# A nanobody against antibiotic biosynthesis monooxygenase from Undibacterium

Target sequence: MFASGYYMTAELRIKDETRVDETLAALLKLASITRTEPGCRLFMLHQDVIDKQHLFLWEGWDNESALATHLAAPHTQTYFALDLTEVLLNVGTAALL

Starting nanobody, numbered sequentially rather than by an antibody scheme: QVQLVESGGGLVRTGGSLRLSCAASGSRLYAIAFKWYRQAPGLQREWIATIFSSGRTDYASSVEGRFTGSRENEETVYLYLNNLEPEDTAVYYCEVLIYGRPGEYWGQGTQVTVSS

Co-folded model of the target and the binder:
Amino acid sequence: MFASGYYMTAELRIKDETRVDETLAALLKLASITRTEPGCRLFMLHQDVIDKQHLFLWEGWDNESALATHLAAPHTQTYFALDLTEVLLNVGTAALL
Amino acid sequence: QVQLVESGGGLVRTGGSLRLSCAASGSRLYAIAFKWYRQAPGLQREWIATIFSSGRTDYASSVEGRFTGSRENEETVYLYLNNLEPEDTAVYYCEVLIYGRPGEYWGQGTQVTVSS
Repeated sequence: MFASGYYMTAELRIKDETRVDETLAALLKLASITRTEPGCRLFMLHQDVIDKQHLFLWEGWDNESALATHLAAPHTQTYFALDLTEVLLNVGTAALL
Repeated sequence: QVQLVESGGGLVRTGGSLRLSCAASGSRLYAIAFKWYRQAPGLQREWIATIFSSGRTDYASSVEGRFTGSRENEETVYLYLNNLEPEDTAVYYCEVLIYGRPGEYWGQGTQVTVSS
């Protein structure tokens, strides 16, 4: 149940079609570590069933500070430095009850 | 590409006030947070405030009650410095956290000098 908190929906594109498997492995590793963060409620990676380079992230955080902490975390910065994906869209949302 | 410009620094007497601004420029920016830091000569940078996209602001204890952060819009934040003291003399820096981007984006800083 995610009635409160700060949620993030992001669309990603894998930059290099020859590195899809590598990119998925790196993102799944990021997701597994991210889920251990105290302020993380949800961190799910989904892949477009047709365009394999197109991905969705579904994130839930206790608050905006938890997301900011995640963005600064070493595991997150290590992933960003690999430069494997581009963010096409990101939007913060709140649940409607 | 992201560019940050801090402004509003200057020379002010003890007890005075200043308004600093931080403007992030680029086409579409999804800033998660703006952070304010300061650095006095010979010291490490000190975090002083974080302004979130909602406008919520967290402060370091050294400035709480005297400094107020606010969000003007998605690309611009302010830091109101009140009751300034000589130990507040520093270069003030802004950092922006952008979703999905590596590293930290910093401006060049704005000098605040508080005279006795």

The structures and binding effects we follow here may be plausible, but all are computed and none is measured.

## The three binding loops

We begin by changing the nanobody with Phe52Met in CDR2, and Tyr99Asp and Gly100Arg in CDR3. The predicted binding outlook is strongly negative, so the starting design remains our running best. The model cannot place this variant reliably, but we can see what it gives up. Tyr99 nestles among the target's Met8, Ala10, Leu71, Val87 and Asn90 and hydrogen-bonds to its Glu59. Aspartate removes the ring and would bring a negative charge toward that glutamate. That is a plausible cause, though the other changes may contribute.

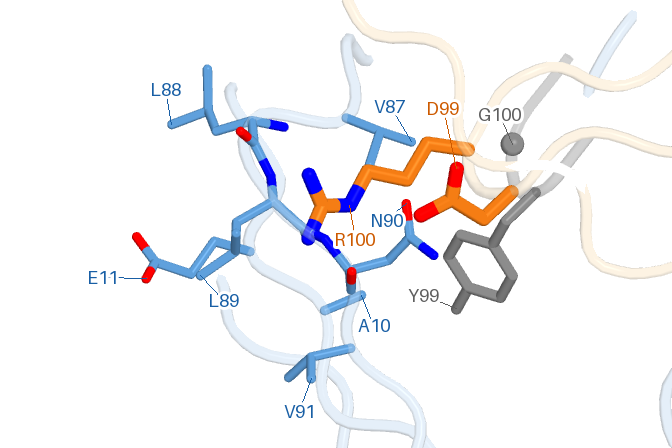
Tyr99Asp and Gly100Arg, laid onto the earlier design's pose near target Ala10, Val87 and Asn90, with old side chains gray, new ones orange and target residues blue. The close-ups each come from a single predicted structure, whose polar contacts are dashed; the text counts only contacts that most of the models share.

Next come Tyr30Asn and Ile32Val, both in CDR1. The model says they strengthen the interface, and this variant becomes the running best. Tyr30 simply rests against the target's Asn90, while asparagine keeps that contact and adds a hydrogen bond, as paired amides readily do. Valine retains isoleucine's contacts with target Leu67 and Leu71. The new bond may help, but we cannot separate the two changes.

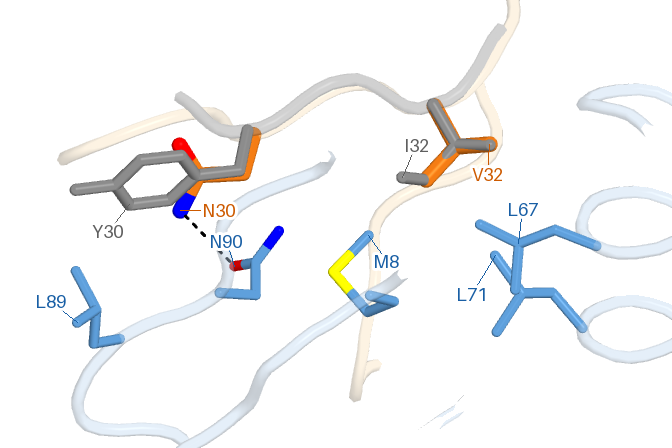
Ile32Val and Tyr30Asn beside target Leu67, Leu71 and Asn90.

Ser54Lys, Arg101His and Gly103Phe give a worse predicted binder, and we set them aside. In CDR2, Ser54 hydrogen-bonds to the target's Glu64 through both backbone and side chain. Lysine, despite its complementary charge, only grazes that glutamate. In CDR3, histidine stays as peripheral as Arg101, and Phe103 keeps the backbone bond to target Gln77 while adding contact with Ala72. The lost serine bonds may outweigh that extra packing.

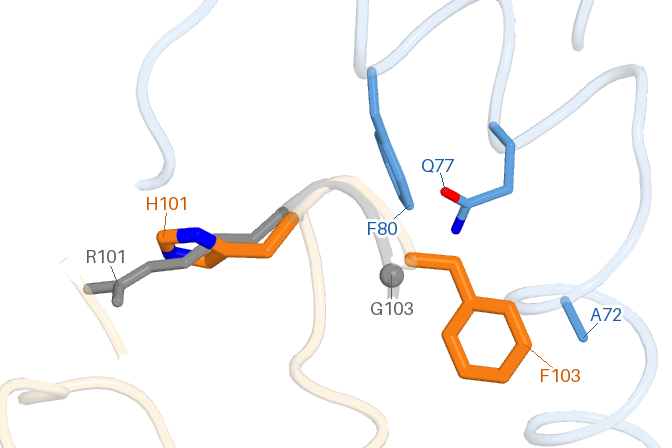
Gly103Phe and Arg101His near target Ala72, Gln77 and Phe80.

## CDR3 and the target's helices

For Ala31Ile, Asp58Glu and Pro102Ala, the predicted outlook is positive, and all three join the running best. Binder position 31 makes no lasting contact before or after, and position 58 only brushes the target's Ser65. Pro102 touches target Phe80, whereas alanine reaches Ala81 as well, perhaps because a small side chain sits closer to the helix. Meanwhile, the binder loses hydrogen bonds from Asn30 to Asn90, from the Ser53 side chain to Glu64, and from the Ser54 backbone to Glu64. The contacts explain this gain only in part.

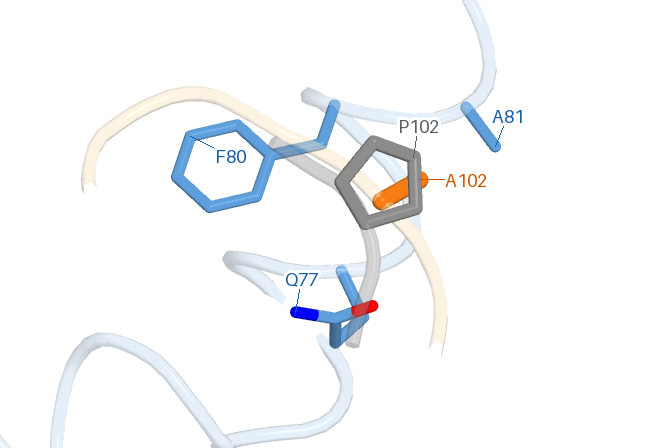
Pro102Ala beside target Gln77, Phe80 and Ala81.

Now we try Leu97Val and Ile98Leu in CDR3. The model says the interface gets stronger, and we carry both forward in a new running best. Leu97 touches the target's Ala68, and valine touches Leu71 too. Leu98 just reaches Leu71, where isoleucine has no steady contact. Together they seem to fit this nonpolar helix face more closely.

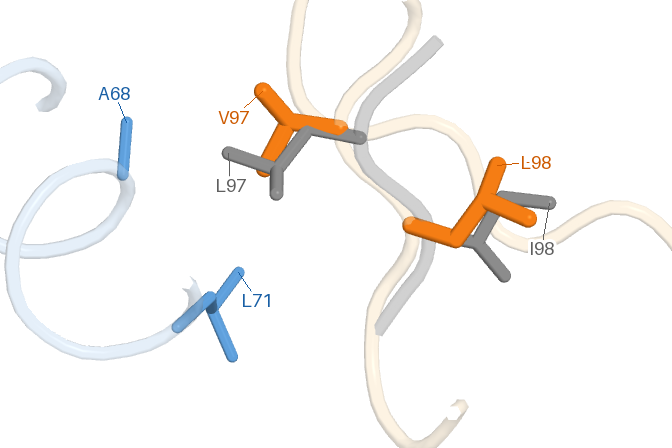
Leu97Val and Ile98Leu next to target Ala68 and Leu71.

Phe52Tyr, Leu98Ile and Gly103Pro make a much worse predicted binder. Tyrosine lies against the target's Glu64 and Ser65 as phenylalanine does, and position 98 still skims Leu71. Proline, however, has no backbone NH to donate, and the bond from position 103 to target Gln77 disappears. Binder Val97 also loses Ala68, and Ala102 loses Ala81. Asn30 regains its hydrogen bond, but CDR3 appears less well seated.

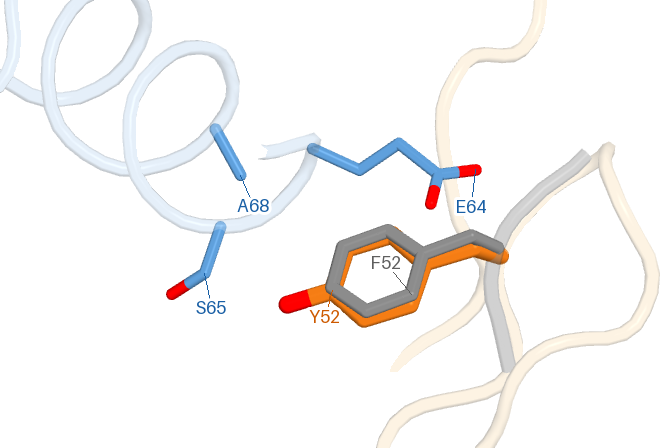
Phe52Tyr beside target Glu64, Ser65 and Ala68.

With Ser54His and Gly100Tyr, the computed outlook is strongly negative. Gly100 only skirts the target's Leu71, Phe80 and Val87, while tyrosine presses against them and reaches Leu12 and Leu57. His54 trades the bond to target Glu64 for packing and a bond with Tyr6. Binder Asn30 regains its bond to Asn90, but Ala102 slips off Ala81. Notice that added contact need not help: the larger residues may displace loops that already fit.

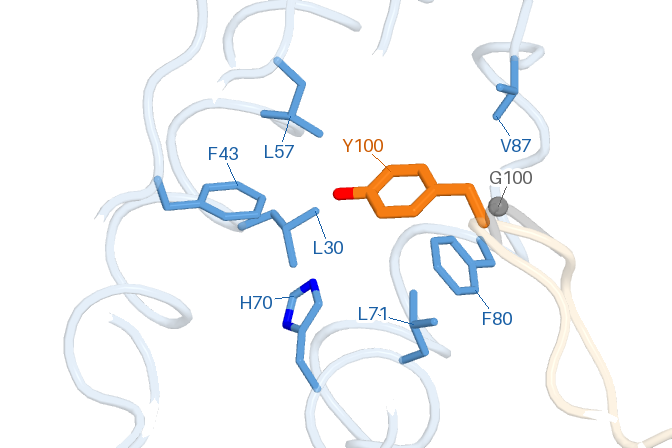
Gly100Tyr among target Leu57, Leu71, Phe80 and Val87.

We turn to Asn30Trp, Tyr99Leu and Ala102Met. The model says they greatly weaken the interface, and it finds no dependable docking arrangement. Leucine is hydrophobic, but it lacks Tyr99's flat ring and cannot bond to the target's Glu59. The other changes add bulk where small residues meet target Asn90, Phe80 and Ala81. Any of these could contribute.

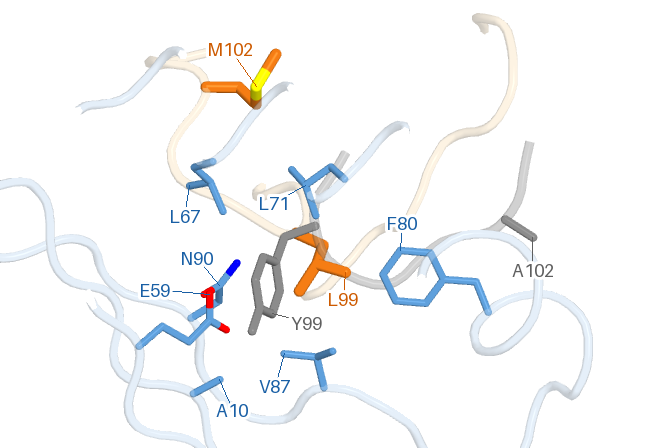
Tyr99Leu and Ala102Met with target Glu59, Leu71, Phe80 and Val87.

Leu98Tyr, Gly100Ala and Gly103Ile, all in CDR3, yield a far worse predicted binder. Tyr98 still only grazes the target's Leu71. Ala100 gains contact with Phe80, but Ile103 loses the Gln77 bond, and binder Val97 and Ala102 come away from Ala68 and Ala81. In CDR1, Leu29 now meets target Val87 and Asn30 bonds to the Asn90 backbone. Glycine allows backbone shapes that other residues resist, so replacing both may reshape CDR3.

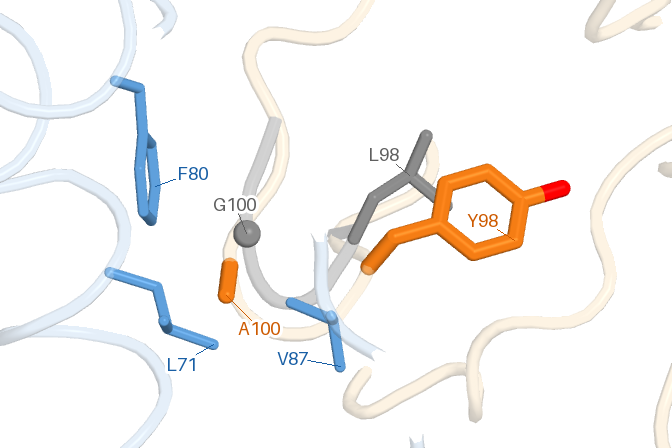
Gly100Ala and Leu98Tyr near target Leu71, Phe80 and Val87.

## Around the target's Glu64 and Asn90

For Phe52Leu, Ser54Asn and Gly100Asp, the predicted outlook is strongly negative, with no trustworthy placement on the target. The variant removes the ring that lies against target Glu64 and Ser65, and the hydroxyl that bonds to Glu64. It also puts a charge near the target's nonpolar Leu71, Phe80 and Val87, which could be costly. We cannot tell which matters most.

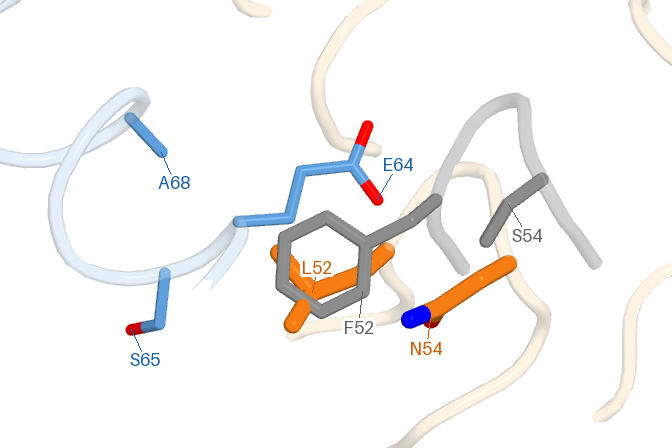
Phe52Leu and Ser54Asn near target Glu64, Ser65 and Ala68.

Then come Asn30Phe, Arg56Thr and Val97Leu. The model says the interface is about as strong as before, and we keep the running best. Phe30 spreads over the target's Val87, Leu89 and Asn90. In CDR2, Thr56 replaces arginine's salt bridge to target Glu64 with a hydrogen bond, while binder Arg28 gains a salt bridge to Glu86. Leu97 keeps both Ala68 and Leu71, so reaching Leu71 does not require valine. Gains and losses may cancel, or these positions may simply be tolerant.

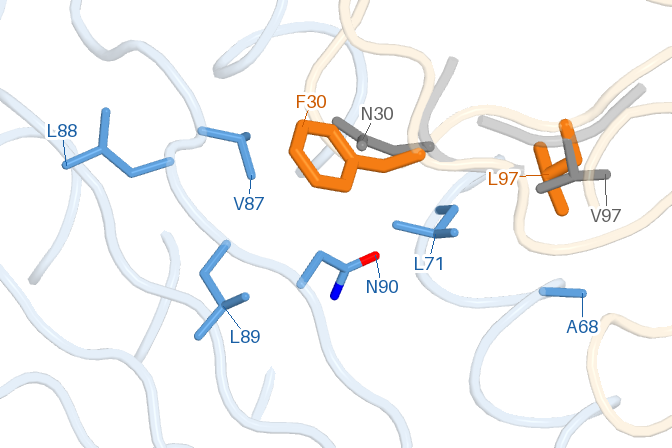
Asn30Phe and Val97Leu with target Ala68, Leu71, Val87, Leu89 and Asn90.

Val32Thr and Tyr99Asn give a much worse predicted binder, whose position on the target is uncertain. Threonine has valine's shape but brings a hydroxyl toward the target's Leu67 and Leu71. Asparagine can hydrogen-bond, yet is probably too short to fill tyrosine's place and reach target Glu59. Both changes take away nonpolar surface where the target seems to favor it.

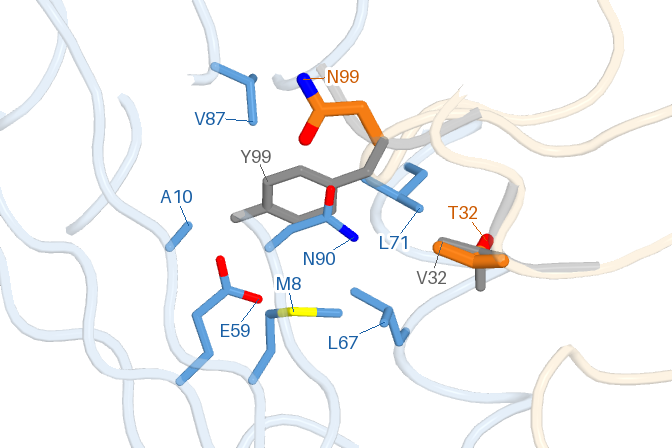
Tyr99Asn and Val32Thr, laid onto the earlier design's pose, with target Glu59, Leu67, Leu71 and Val87.

For Phe52Tyr with Ala102Gln, the computed outlook is negative. Tyr52 still touches the target's Glu64 and Ser65, and Gln102 still touches Phe80 and Ala81, so the contacts do not explain the loss. Each change adds a polar group without a new hydrogen bond to the target, which may carry a cost for shedding water.

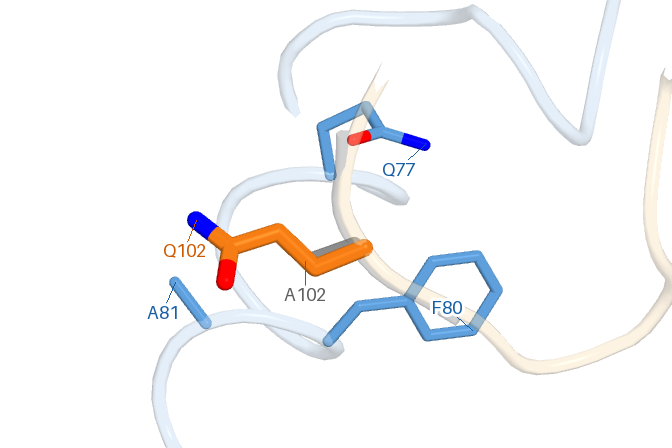
Ala102Gln beside target Gln77, Phe80 and Ala81.

## CDR2 and CDR3 together

We move to Ser54Pro and Gly103Ser. The model says they weaken the interface sharply. Proline touches the target's Tyr6 and Glu64 but cannot supply serine's hydrogen bond. Ser103 loses the backbone bond to target Gln77, and binder Ala102 loses Ala81. Polar anchors in both loops go at once, which may account for the size of the drop.

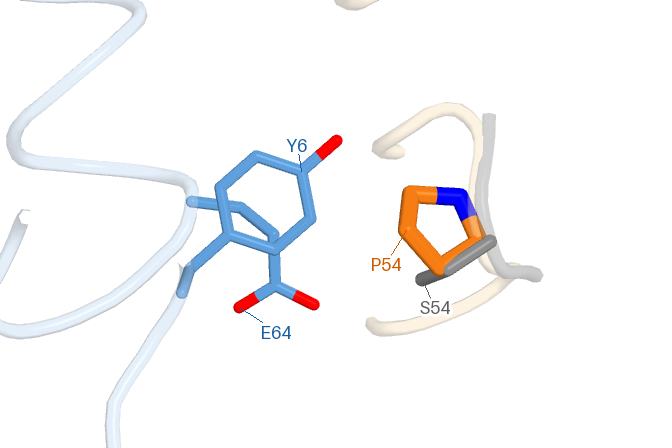
Ser54Pro near target Tyr6 and Glu64.

Arg28Glu, Ser54His and Gly100Trp make a far worse predicted binder, and the model cannot settle on how it docks. In CDR1, glutamate would put a like charge near the target's Glu86. His54 removes the serine that bonds to target Glu64, and tryptophan puts the largest side chain where the loop has none. Repulsion and crowding are both possible, but neither is isolated.

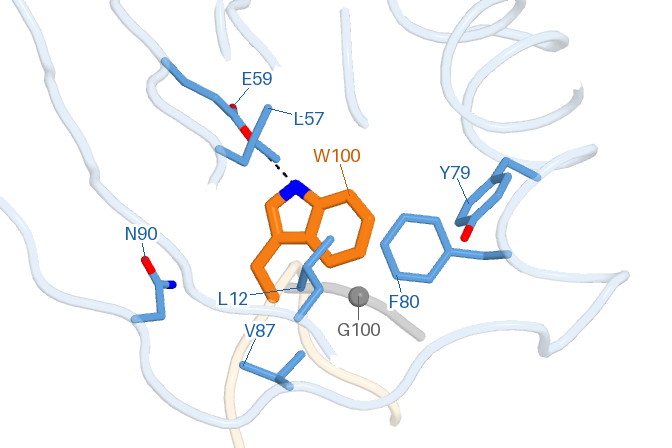
Gly100Trp among target Leu12, Leu57, Phe80 and Val87.

With Phe52Met, Ser54Arg and Gly103Ser, the predicted outlook is strongly negative. Methionine keeps contact with the target's Glu64 and Ser65. Arg54 lies against Glu64 with neither a hydrogen bond nor a salt bridge, so, as with lysine, opposite charge does not ensure pairing. Here Ser103 keeps the backbone bond to target Gln77 and adds one from its side chain. Yet binder Ala102 loses Ala81 and Asn30 loses Asn90, suggesting that the wider fit suffers.

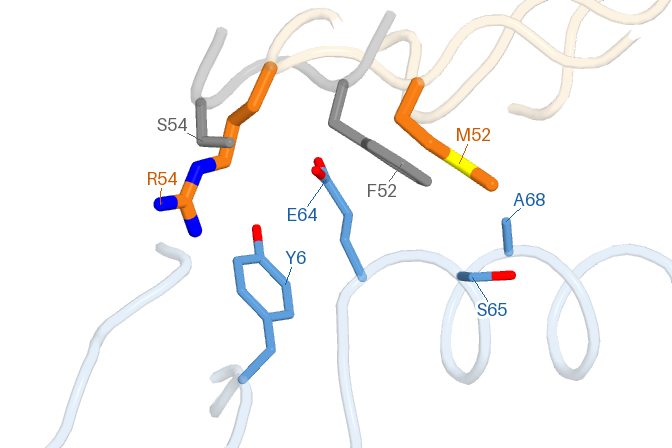
Phe52Met and Ser54Arg near target Tyr6, Glu64, Ser65 and Ala68.

Now consider Leu98Phe and Tyr99Ile. The model says they greatly weaken the interface. Phe98 only brushes the target's Leu71 and Phe80. Ile99 retains Leu71 and Asn90 but loses Met8, Ala10, Val87 and the bond to Glu59, and binder Val97 comes off Ala68. Alongside the aspartate, leucine and asparagine variants, this suggests that position 99 needs tyrosine's combination of reach, ring and hydroxyl.

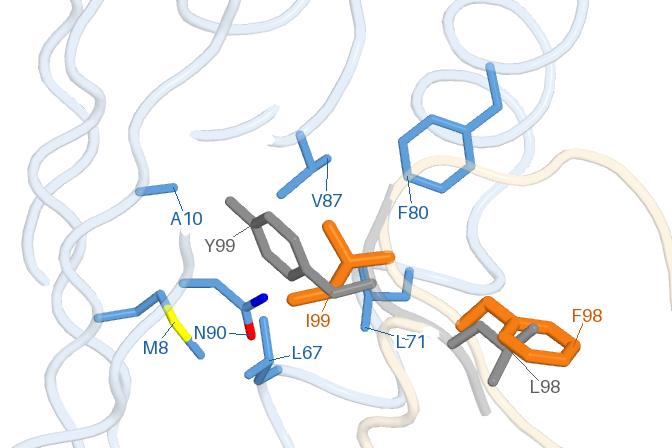
Tyr99Ile and Leu98Phe with target Met8, Ala10, Leu71, Val87 and Asn90.

## What this target asks of a binder

The best design overall carries Tyr30Asn, Ala31Ile, Ile32Val, Asp58Glu, Leu97Val, Ile98Leu and Pro102Ala. It is predicted to bind far better than the start, with moderate confidence in the modelled interface.

Its sequence is: QVQLVESGGGLVRTGGSLRLSCAASGSRLNIVAFKWYRQAPGLQREWIATIFSSGRTEYASSVEGRFTGSRENEETVYLYLNNLEPEDTAVYYCEVVLYGRAGEYWGQGTQVTVSS

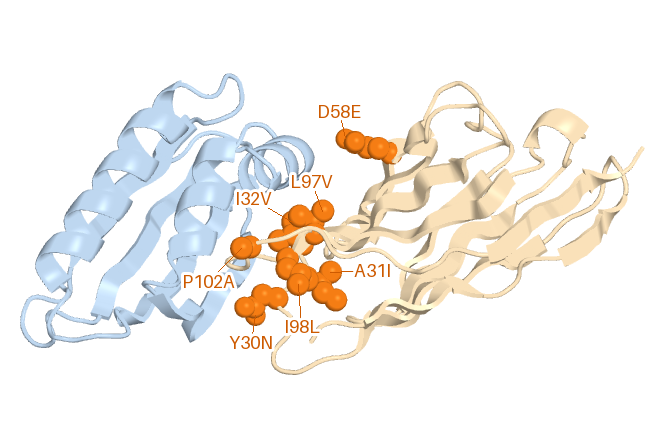
The whole final complex, with the target pale blue, the binder pale orange and side chains that differ from the start as orange spheres.

Every variant combines changes, so our advice rests on recurring patterns. Above all, the predictions favor tyrosine at binder position 99, lying between the target's strands and its helical Leu71 and bonding to Glu59. Around it, they favor modest aliphatic side chains: Val32 against target Leu67 and Leu71, valine or leucine at 97 against Ala68 and Leu71, leucine at 98, and Ala102 against Phe80 and Ala81.

In CDR2, they favor Phe52 against the target's Glu64 and Ser65, and a small hydroxyl-bearing Ser54 bonding to Glu64. Binder Arg56 adds a salt bridge there, though a variant with threonine fares about as well. Position 30, beside target Asn90, appears to accept asparagine or phenylalanine.

The predictions also favor keeping binder Gly100 and Gly103, the latter bonding through its backbone to the target's Gln77. They argue against replacing Tyr99, Phe52 or Ser54, against making positions 32 or 102 polar, and against putting side chains on those CDR3 glycines, even when doing so adds contact.